# A nanobody against the strand surface of elongation factor 1-beta

A leucine at the very end of the chain is the most distinctive residue of this site on elongation factor 1-beta from a Thermoproteota archaeon. It sits beside a set of strands where hydrophobic side chains mix with lysines and glutamates.

Target sequence: MGKVIVVAKVLPSDLSINLENLYQEVKSNLPENIELKGYKIEPVAFGLNSLKLFFAIPDNLEGGTSKIEEFLMKIKGIEQVEIEFISLL

Starting nanobody (VHH): QVQLVESGGGLVQAGGSLRLSCAASGSISSIALMGWYRQAPGKQRELVAVILEGGIPFYADSVEGRSTISSDNAKNTVYLQLSSLKPEDTAVYYCNASEGSKLLGQPSPRYWGQGTQVTVSS

Structure prediction before any mutation:
């Protein structure tokens, strides 16, 4: 039974959104079988930062990375989700 | 092509520590993560730890709290500090590098070192 690392980049819907608070919201609402291993906040453009989230999921998770995308899009304050990178462990 | 060279293995008493090193060379610009796997006699190769670009580590449950993975980007080198070693940690430890992918199921290049033996005596 293997694990997959998934790196997702999240853009907030508004520049006033505190990305560390957004991370805490994500962490508090994790679905079953999805682990959140860390985060980074990175500049994207003038005045705009992204929240990069590092997930671990089972390699047989039904829906795969779509489960992560669907979950994140339900979090208030998230405008855009992009899967940047996947690696089987 | 990527070459990985491990070092730092050896014989150590239970409870002891070792630091493994893996130096990467060649076409390394596309590498997204590096890390360590191990294979004990008669067992399948298993994850020990990986580190992503940006320094985020992942550890297997069996070594969490007993290992630290780190990187020195200036030297293109990844280190695995093993502590509180147990006889069951005895294995050949392999360095691995991966380019990753954008989609599940999509093949991605992985590169392996030759391995370094770690033997933990009771």
């Amino acid at each position: 039974m293997g694990k997959v690392i998934v790196v997702a980049k999240v853009l907030p819907s508004d520049l006033s959104i505190n990305l560390e608070n957004l991370y805490q919201e994500v962490k508090s609402n994790l679905p079953e079988n999805i682990e959140l291993k860390g985060y980074k906040i990175e500049p994207v453009a003038f005045g705009l930062n992204s929240l990069k989230l590092f997930f671990a999921i089972p390699d047989n998770l039904e829906g795969g990375t779509s489960k992560i995308e669907e979950f994140l899009m339900k979090i208030k304050g998230i405008e855009q989700v992009e899967i940047e990178f996947i690696s089987l462990l | 092509q990527v070459q990985l060279v491990e070092s730092g293995g050896g014989l150590v008493q239970a409870g002891g520590s070792l630091r493994l090193s893996c130096a990467a060379s060649g076409s390394i610009s596309s590498i997204a993560l590096m890390g360590w796997y191990r294979q004990a006699p008669g067992k399948q190769r298993e994850l020990v730890a990986v580190i992503l670009e940006g320094g985020i580590p992942f550890y297997a449950d069996s070594v969490e709290g007993r290992s630290t993975i780190s990187s020195d980007n200036a030297k293109n080198t990844v280190y695995l500090q093993l502590s509180s070693l147990k006889p069951e940690d005895t294995a050949v430890y392999y360095c691995n590098a991966s380019e990753g992918s954008k989609l599940l199921g999509q093949p991605s290049p992985r590169y392996w070192g030759q391995g370094t033996q770690v033997t933990v005596s009771s």

All complexes here are computer models, and all binding outcomes are predicted from them, not measured. Numbering is sequential along each chain, with no antibody scheme.

At the start, binder Y37, L47 and V50 gather around that terminal leucine, target L89. CDR2 lies over target I5, K37, K40 and F54, while CDR1 and CDR3 meet the target's last strand, E84 to L88. Each variant is built on the running best, initially the starting nanobody, and substitutions carry forward only where stated.

## CDR2 and the face of the sheet

For the G54→D + I56→V + F58→W variant, the predicted affinity holds about steady. Binder D54 gains a salt bridge to target K52 but sits near the like-charged E42. The shorter valine loses target K40, and the tryptophan trades target I5 for L89. These gains and losses may cancel.

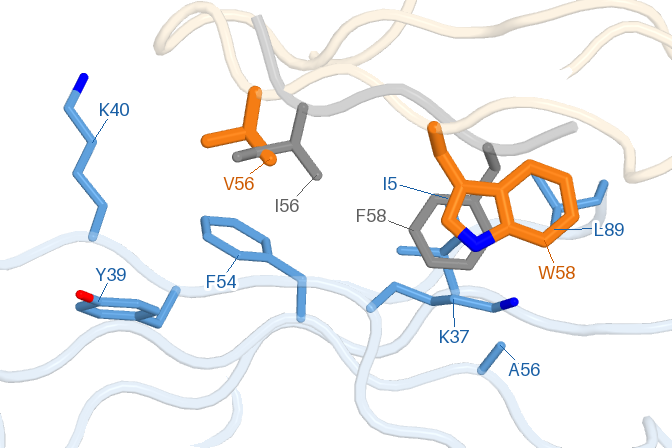
Binder F58→W and I56→V near target I5, K37, F54 and L89, with old side chains gray, new ones orange and target residues blue. Each close-up shows one of several predicted models, with close polar atoms joined by dashes; only those that persist from model to model count as bonds in the text.

Variant F58→Y + L104→N + Q106→Y, modelled against the target: no appreciable change in affinity. Binder Y58 keeps target K37 and reaches A56 and L89, but leaves I5. In CDR3, N104 gives up the leucine's packing on target V4, G64 and I86, and Y106 finds no lasting partner.

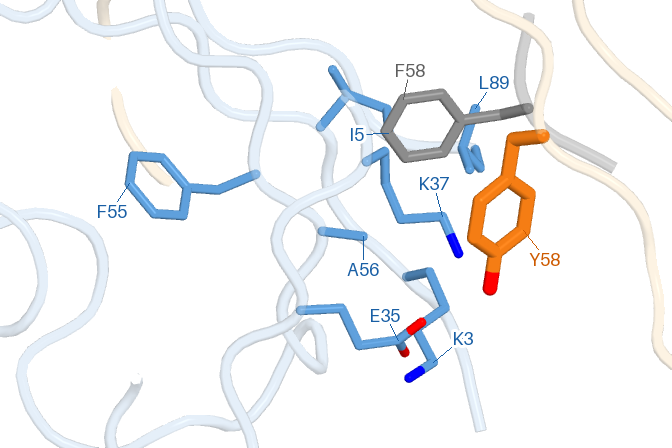
Binder F58→Y with target I5, K37, A56 and L89.

In simulations of the complex, the I56→V + F58→Y + E99→I variant is predicted to bind about as favorably as the running best. This time the tyrosine keeps target I5 and K37 while adding L89. The valine exchanges target K40 for G38, and binder I99 has no stable contact, so the rearrangement is modest.

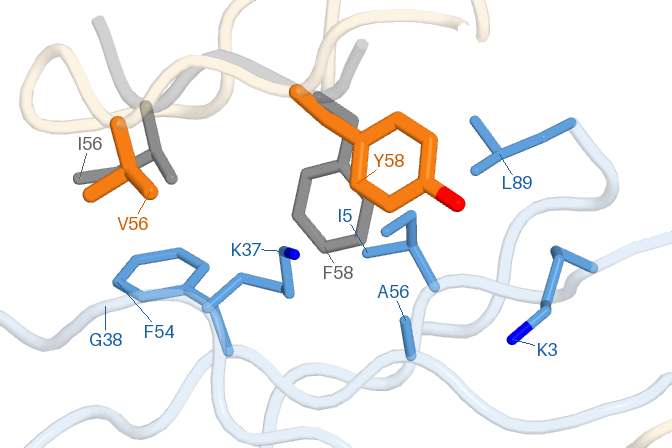
Binder F58→Y and I56→V with target I5, K37, G38, F54 and L89.

For the L33→W + L52→R + F58→M variant, the predicted affinity declines sharply. No reliable pose emerges, so only the old contacts offer clues. Binder L52 rests on target I5, F54 and F85, a hydrophobic patch likely to suit arginine poorly, though the bulk added at 33 or the ring removed at 58 could also matter.

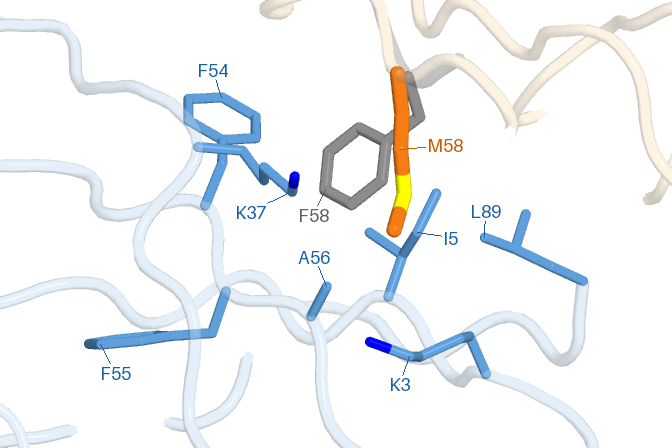
Binder F58→M, laid onto the earlier design's pose, near target I5, K37 and L89.

Variant V50→T + F58→L + G100→L, modelled against the target: a loss in affinity. Its placement is too uncertain to read contacts from. Threonine puts a hydroxyl where binder V50 meets target L89, the ring against target I5 and K37 is gone, and CDR3 loses a flexible glycine. Any of these might contribute.

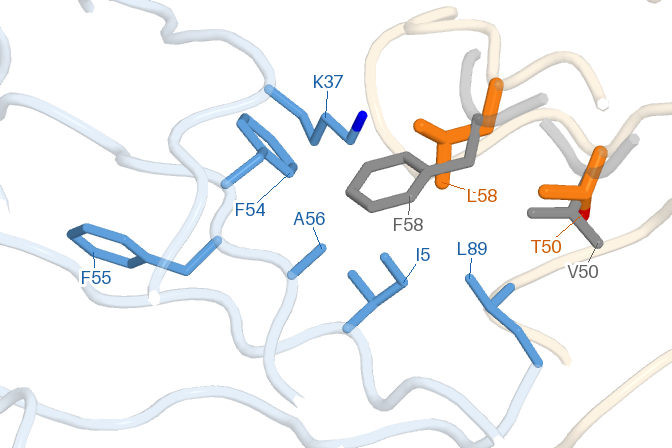
Binder F58→L and V50→T near target I5, K37 and L89.

## The last strand and the neighboring hydrophobic patch

In simulations, the S98→E variant is predicted to bind more favorably than the running best. The serine only grazes target S87, whereas the longer glutamate hydrogen-bonds to it and lies against target F85. Binder R110 also gains a hydrogen bond to S87, and binder L33 settles on F85, although the backbone bond from binder S101 to target I86 is lost. The extra reach of a hydrogen-bond acceptor appears to suit this strand. S98→E carries forward.

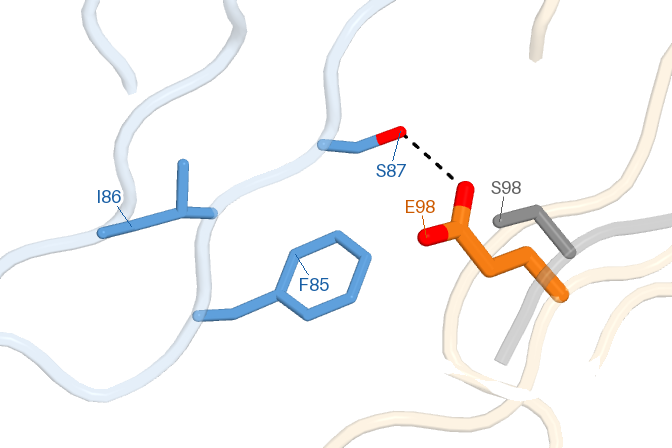
Binder S98→E beside target F85, I86 and S87.

For the I56→V + S101→I + R110→K variant, the computed affinity declines. Binder K110 keeps the hydrogen bond to the backbone of target L88 but drops the one to S87, plausibly because lysine lacks arginine's broad, branched donor group. The valine loses target K37, and binder I101 merely brushes target F85.

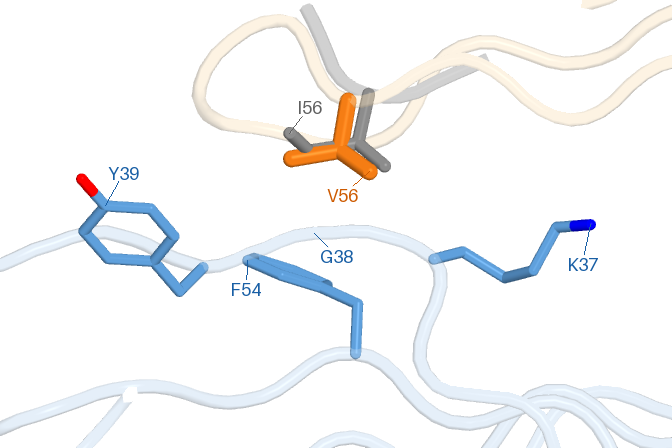
Binder I56→V with target K37, G38 and F54.

Variant L33→Y + I56→M + G100→N, modelled against the target: a large loss in affinity. The model yields no dependable pose. A tyrosine may be too large where binder L33 meets target F85, but its effect cannot be separated from those of the other substitutions.

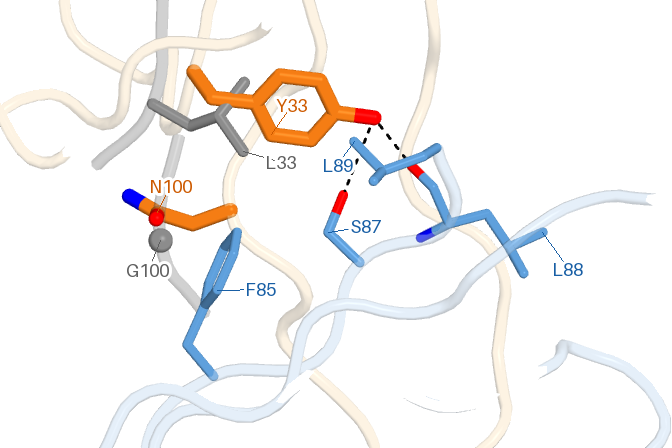
Binder L33→Y and G100→N near target F85, S87 and L88.

In simulations, the L52→V + G100→K + G105→P variant is expected to bind more favorably than the running best. Binder V52 retains the leucine's partners, target I5, F54 and F85. Binder K100 lies along target F85 and forms a salt bridge with E84, despite the nearby positive charge of target K52. Binder P105 makes no lasting contact.

Binder E53 also engages, forming a salt bridge with target K52, a backbone hydrogen bond with K40 and a contact with F54. The smaller valine may let CDR2 settle closer, but no substitution is isolated here. All three carry forward.

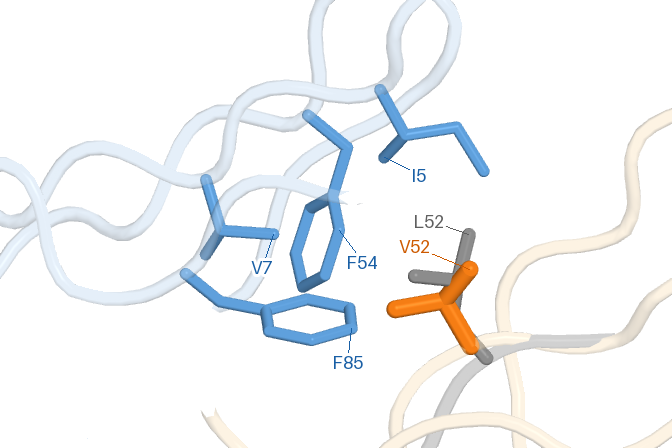
Binder L52→V against target I5, V7, F54 and F85.

For the E98→Q + K100→H + R110→K variant, the predicted affinity falls steeply. Binder Q98 and K110 lose their predecessors' hydrogen bonds to the last strand, and the shorter, mostly neutral H100 loses the salt bridge to target E84. These substitutions look mild, yet together they undo the polar contacts of all three positions.

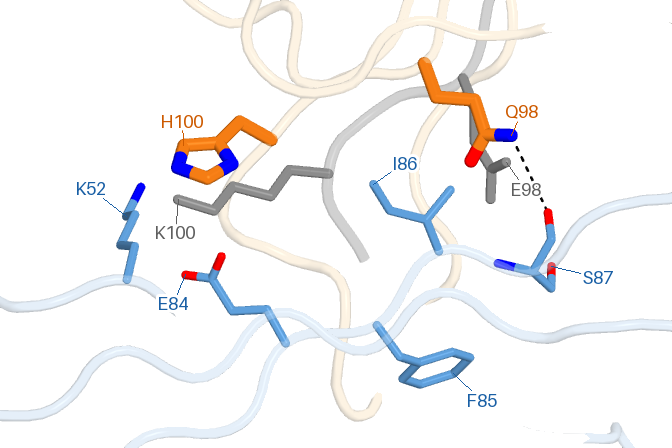
Binder K100→H and E98→Q near target E84, F85 and S87.

## Binder position 58 and the target's lysines

Variant V52→Q + F58→D + S101→H, modelled against the target: a loss in affinity. Binder D58 forms salt bridges with target K3 and K37, and H101 packs against target F85. However, the polar Q52 keeps only target F54, losing I5 and F85, and binder E53 loses its bond to target K40. The new charge pairs apparently fail to repay the lost hydrophobic packing.

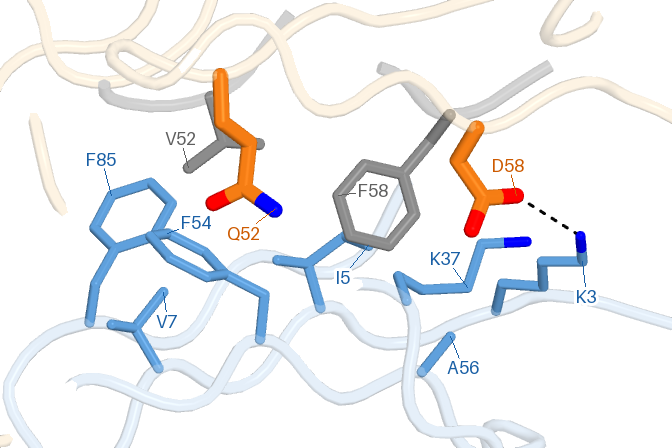
Binder F58→D and V52→Q with target K3, I5, K37, F54 and F85.

In simulations, the I28→T + F58→Y + Q106→Y variant is predicted to bind more favorably than the running best. Binder Y58 keeps target I5, K37 and A56 and extends to K3 and L89, while T28 and Y106 have no steady partners. The tyrosine's wider coverage is a plausible cause, but it also appears in earlier variants with no predicted gain, so any benefit may depend on its surroundings. All three substitutions carry forward.

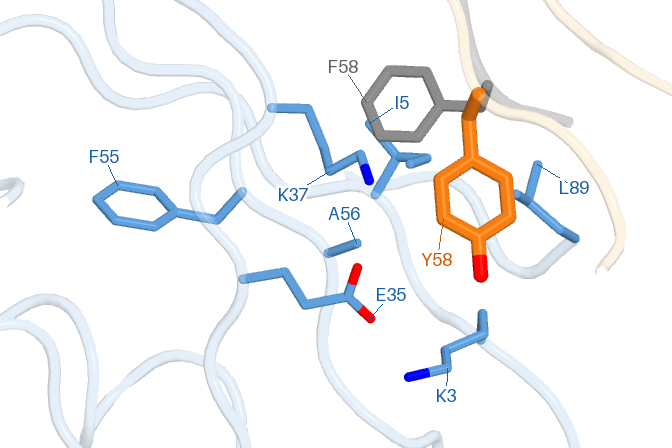
Binder F58→Y among target K3, I5, K37, A56 and L89.

## Around target F85 and S87

For the E98→D + E99→G + S108→E variant, the predicted affinity declines sharply. Binder D98 still hydrogen-bonds to target S87, but the shorter chain no longer packs against F85 or S87. Binder G99 and E108 have no stable contacts, while L33 leaves target F85 and V52 leaves target I5. This suggests that the hydrogen bond alone is not enough.

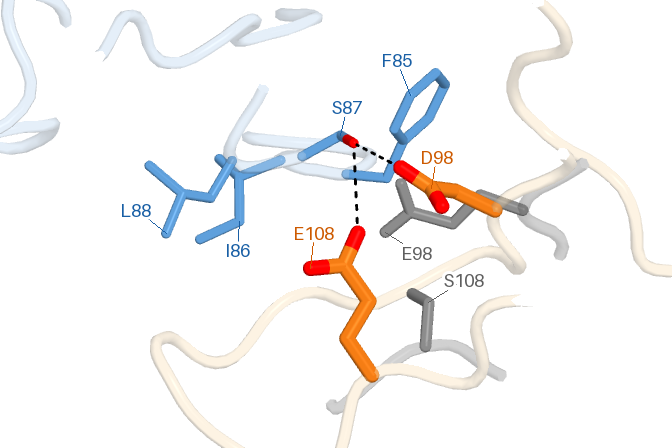
Binder E98→D and S108→E near target F85, S87 and L88.

Variant L33→Q, modelled against the target: a large loss in affinity. In CDR1, the glutamine gives up the leucine's contact with target F85 and hydrogen-bonds to S87 and the L88 backbone. Farther away, binder E53 loses its links to target K40 and K52. As a lone substitution, this is good evidence that the model prefers leucine here, probably because its nonpolar fit against F85 helps seat the neighboring loops.

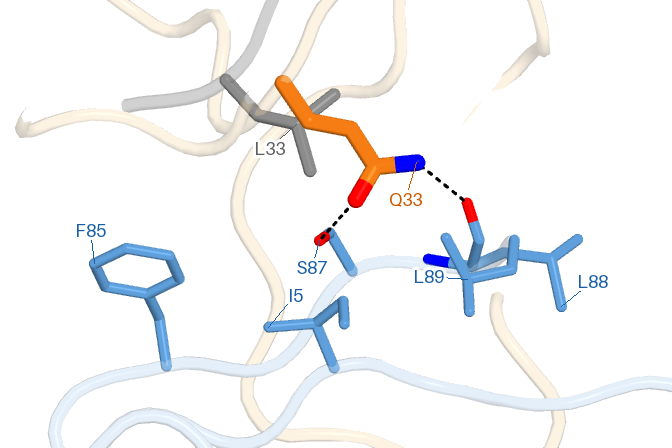
Binder L33→Q with target F85, S87 and L88.

## CDR2 around target F54

In simulations, the V52→T + G55→L + I56→A variant is expected to bind much less favorably than the running best. Its pose is unresolved. Threonine adds polarity against target I5 and F54, alanine removes most of the side chain covering target K37, G38 and F54, and replacing binder G55 may strain the loop.

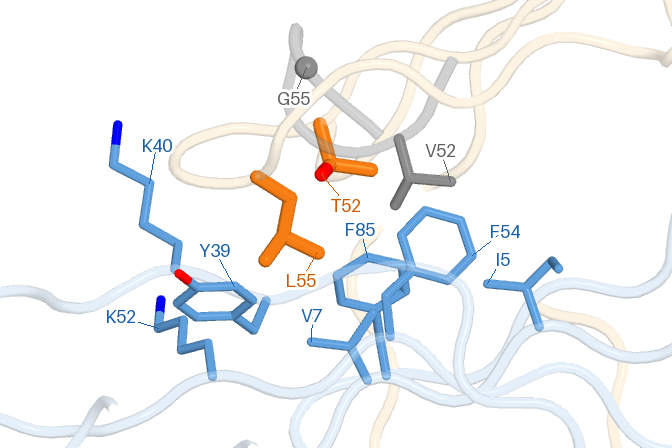
Binder V52→T and G55→L near target I5, K40 and F54.

For the V52→W + Y58→V + R110→L variant, the computed affinity drops steeply. Binder W52 reaches target V7 and F85 but leaves I5, and binder E53 comes off target F54. The small V58 loses target K3, A56 and L89. Binder L110, with no side-chain donor, loses the hydrogen bonds to target S87 and L88. The cost may be spread across all three sites.

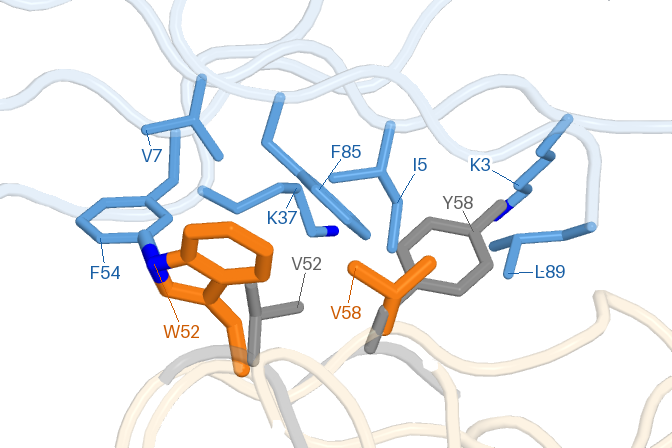
Binder Y58→V and V52→W with target I5, V7, K37, F54 and F85.

Variant I56→L + P57→E + L104→I, modelled against the target: a large loss in affinity. Binder L56 loses target G38, E57 finds no partner, and I104 gains target I86. Binder V52 also leaves target I5, and E53 loses its bond to target K40. Removing the proline may loosen CDR2, though the contacts hardly explain so large a drop.

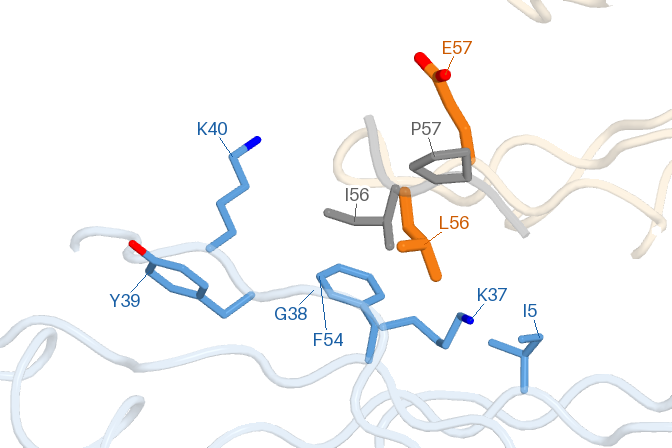
Binder I56→L and P57→E near target K37, G38, K40 and F54.

In simulations, the V50→L + E53→P + I56→F variant is predicted to bind far less favorably than the running best. Binder F56 spreads across target V7, G38 to K40, K52 and F54, and L50 keeps target L89. But binder P53 forfeits the salt bridge to target K52, L47 leaves target L89, and Y58 leaves target K3 and A56. The added bulk may displace well-placed neighbors.

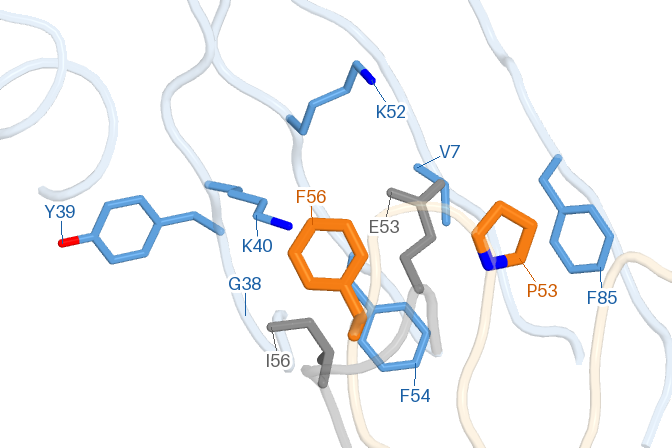
Binder I56→F and E53→P with target K40, K52, F54 and F85.

## What the target favors

The best design overall carries I28→T + L52→V + F58→Y + S98→E + G100→K + G105→P + Q106→Y. It is predicted to bind far better than the starting nanobody, with a confidently modelled interface.

Final sequence: QVQLVESGGGLVQAGGSLRLSCAASGSTSSIALMGWYRQAPGKQRELVAVIVEGGIPYYADSVEGRSTISSDNAKNTVYLQLSSLKPEDTAVYYCNAEEKSKLLPYPSPRYWGQGTQVTVSS

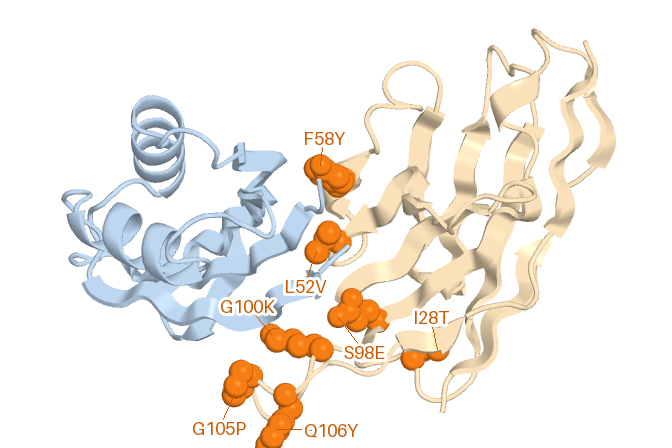
The whole final complex, with the target pale blue, the binder pale orange and side chains that differ from the start as orange spheres.

The predictions favor moderately sized hydrophobic side chains on the target's nonpolar patches: binder L33 and A32 on target F85, V52 on target I5 and F54, and I56 beside target F54. Binder Y37, L47 and V50 surround target L89, and an aromatic ring at binder 58, here tyrosine, spans from that leucine to target I5 and K37.

Around this core, they favor long charged side chains with specific partners. Binder E98 and R110 hydrogen-bond to target S87, with R110 also reaching the L88 backbone. Binder K100 pairs with target E84, and binder E53 with target K52.

They argue against polar or much larger residues at binder 33 and 52, shorter ones at 98 and 110, and loss of the ring at 58. Only the effects of S98→E and L33→Q are isolated, so the rest is inferred from combined substitutions. Above all, the models disfavor gaining a hydrogen bond or salt bridge at the expense of packing on target F85 and I5.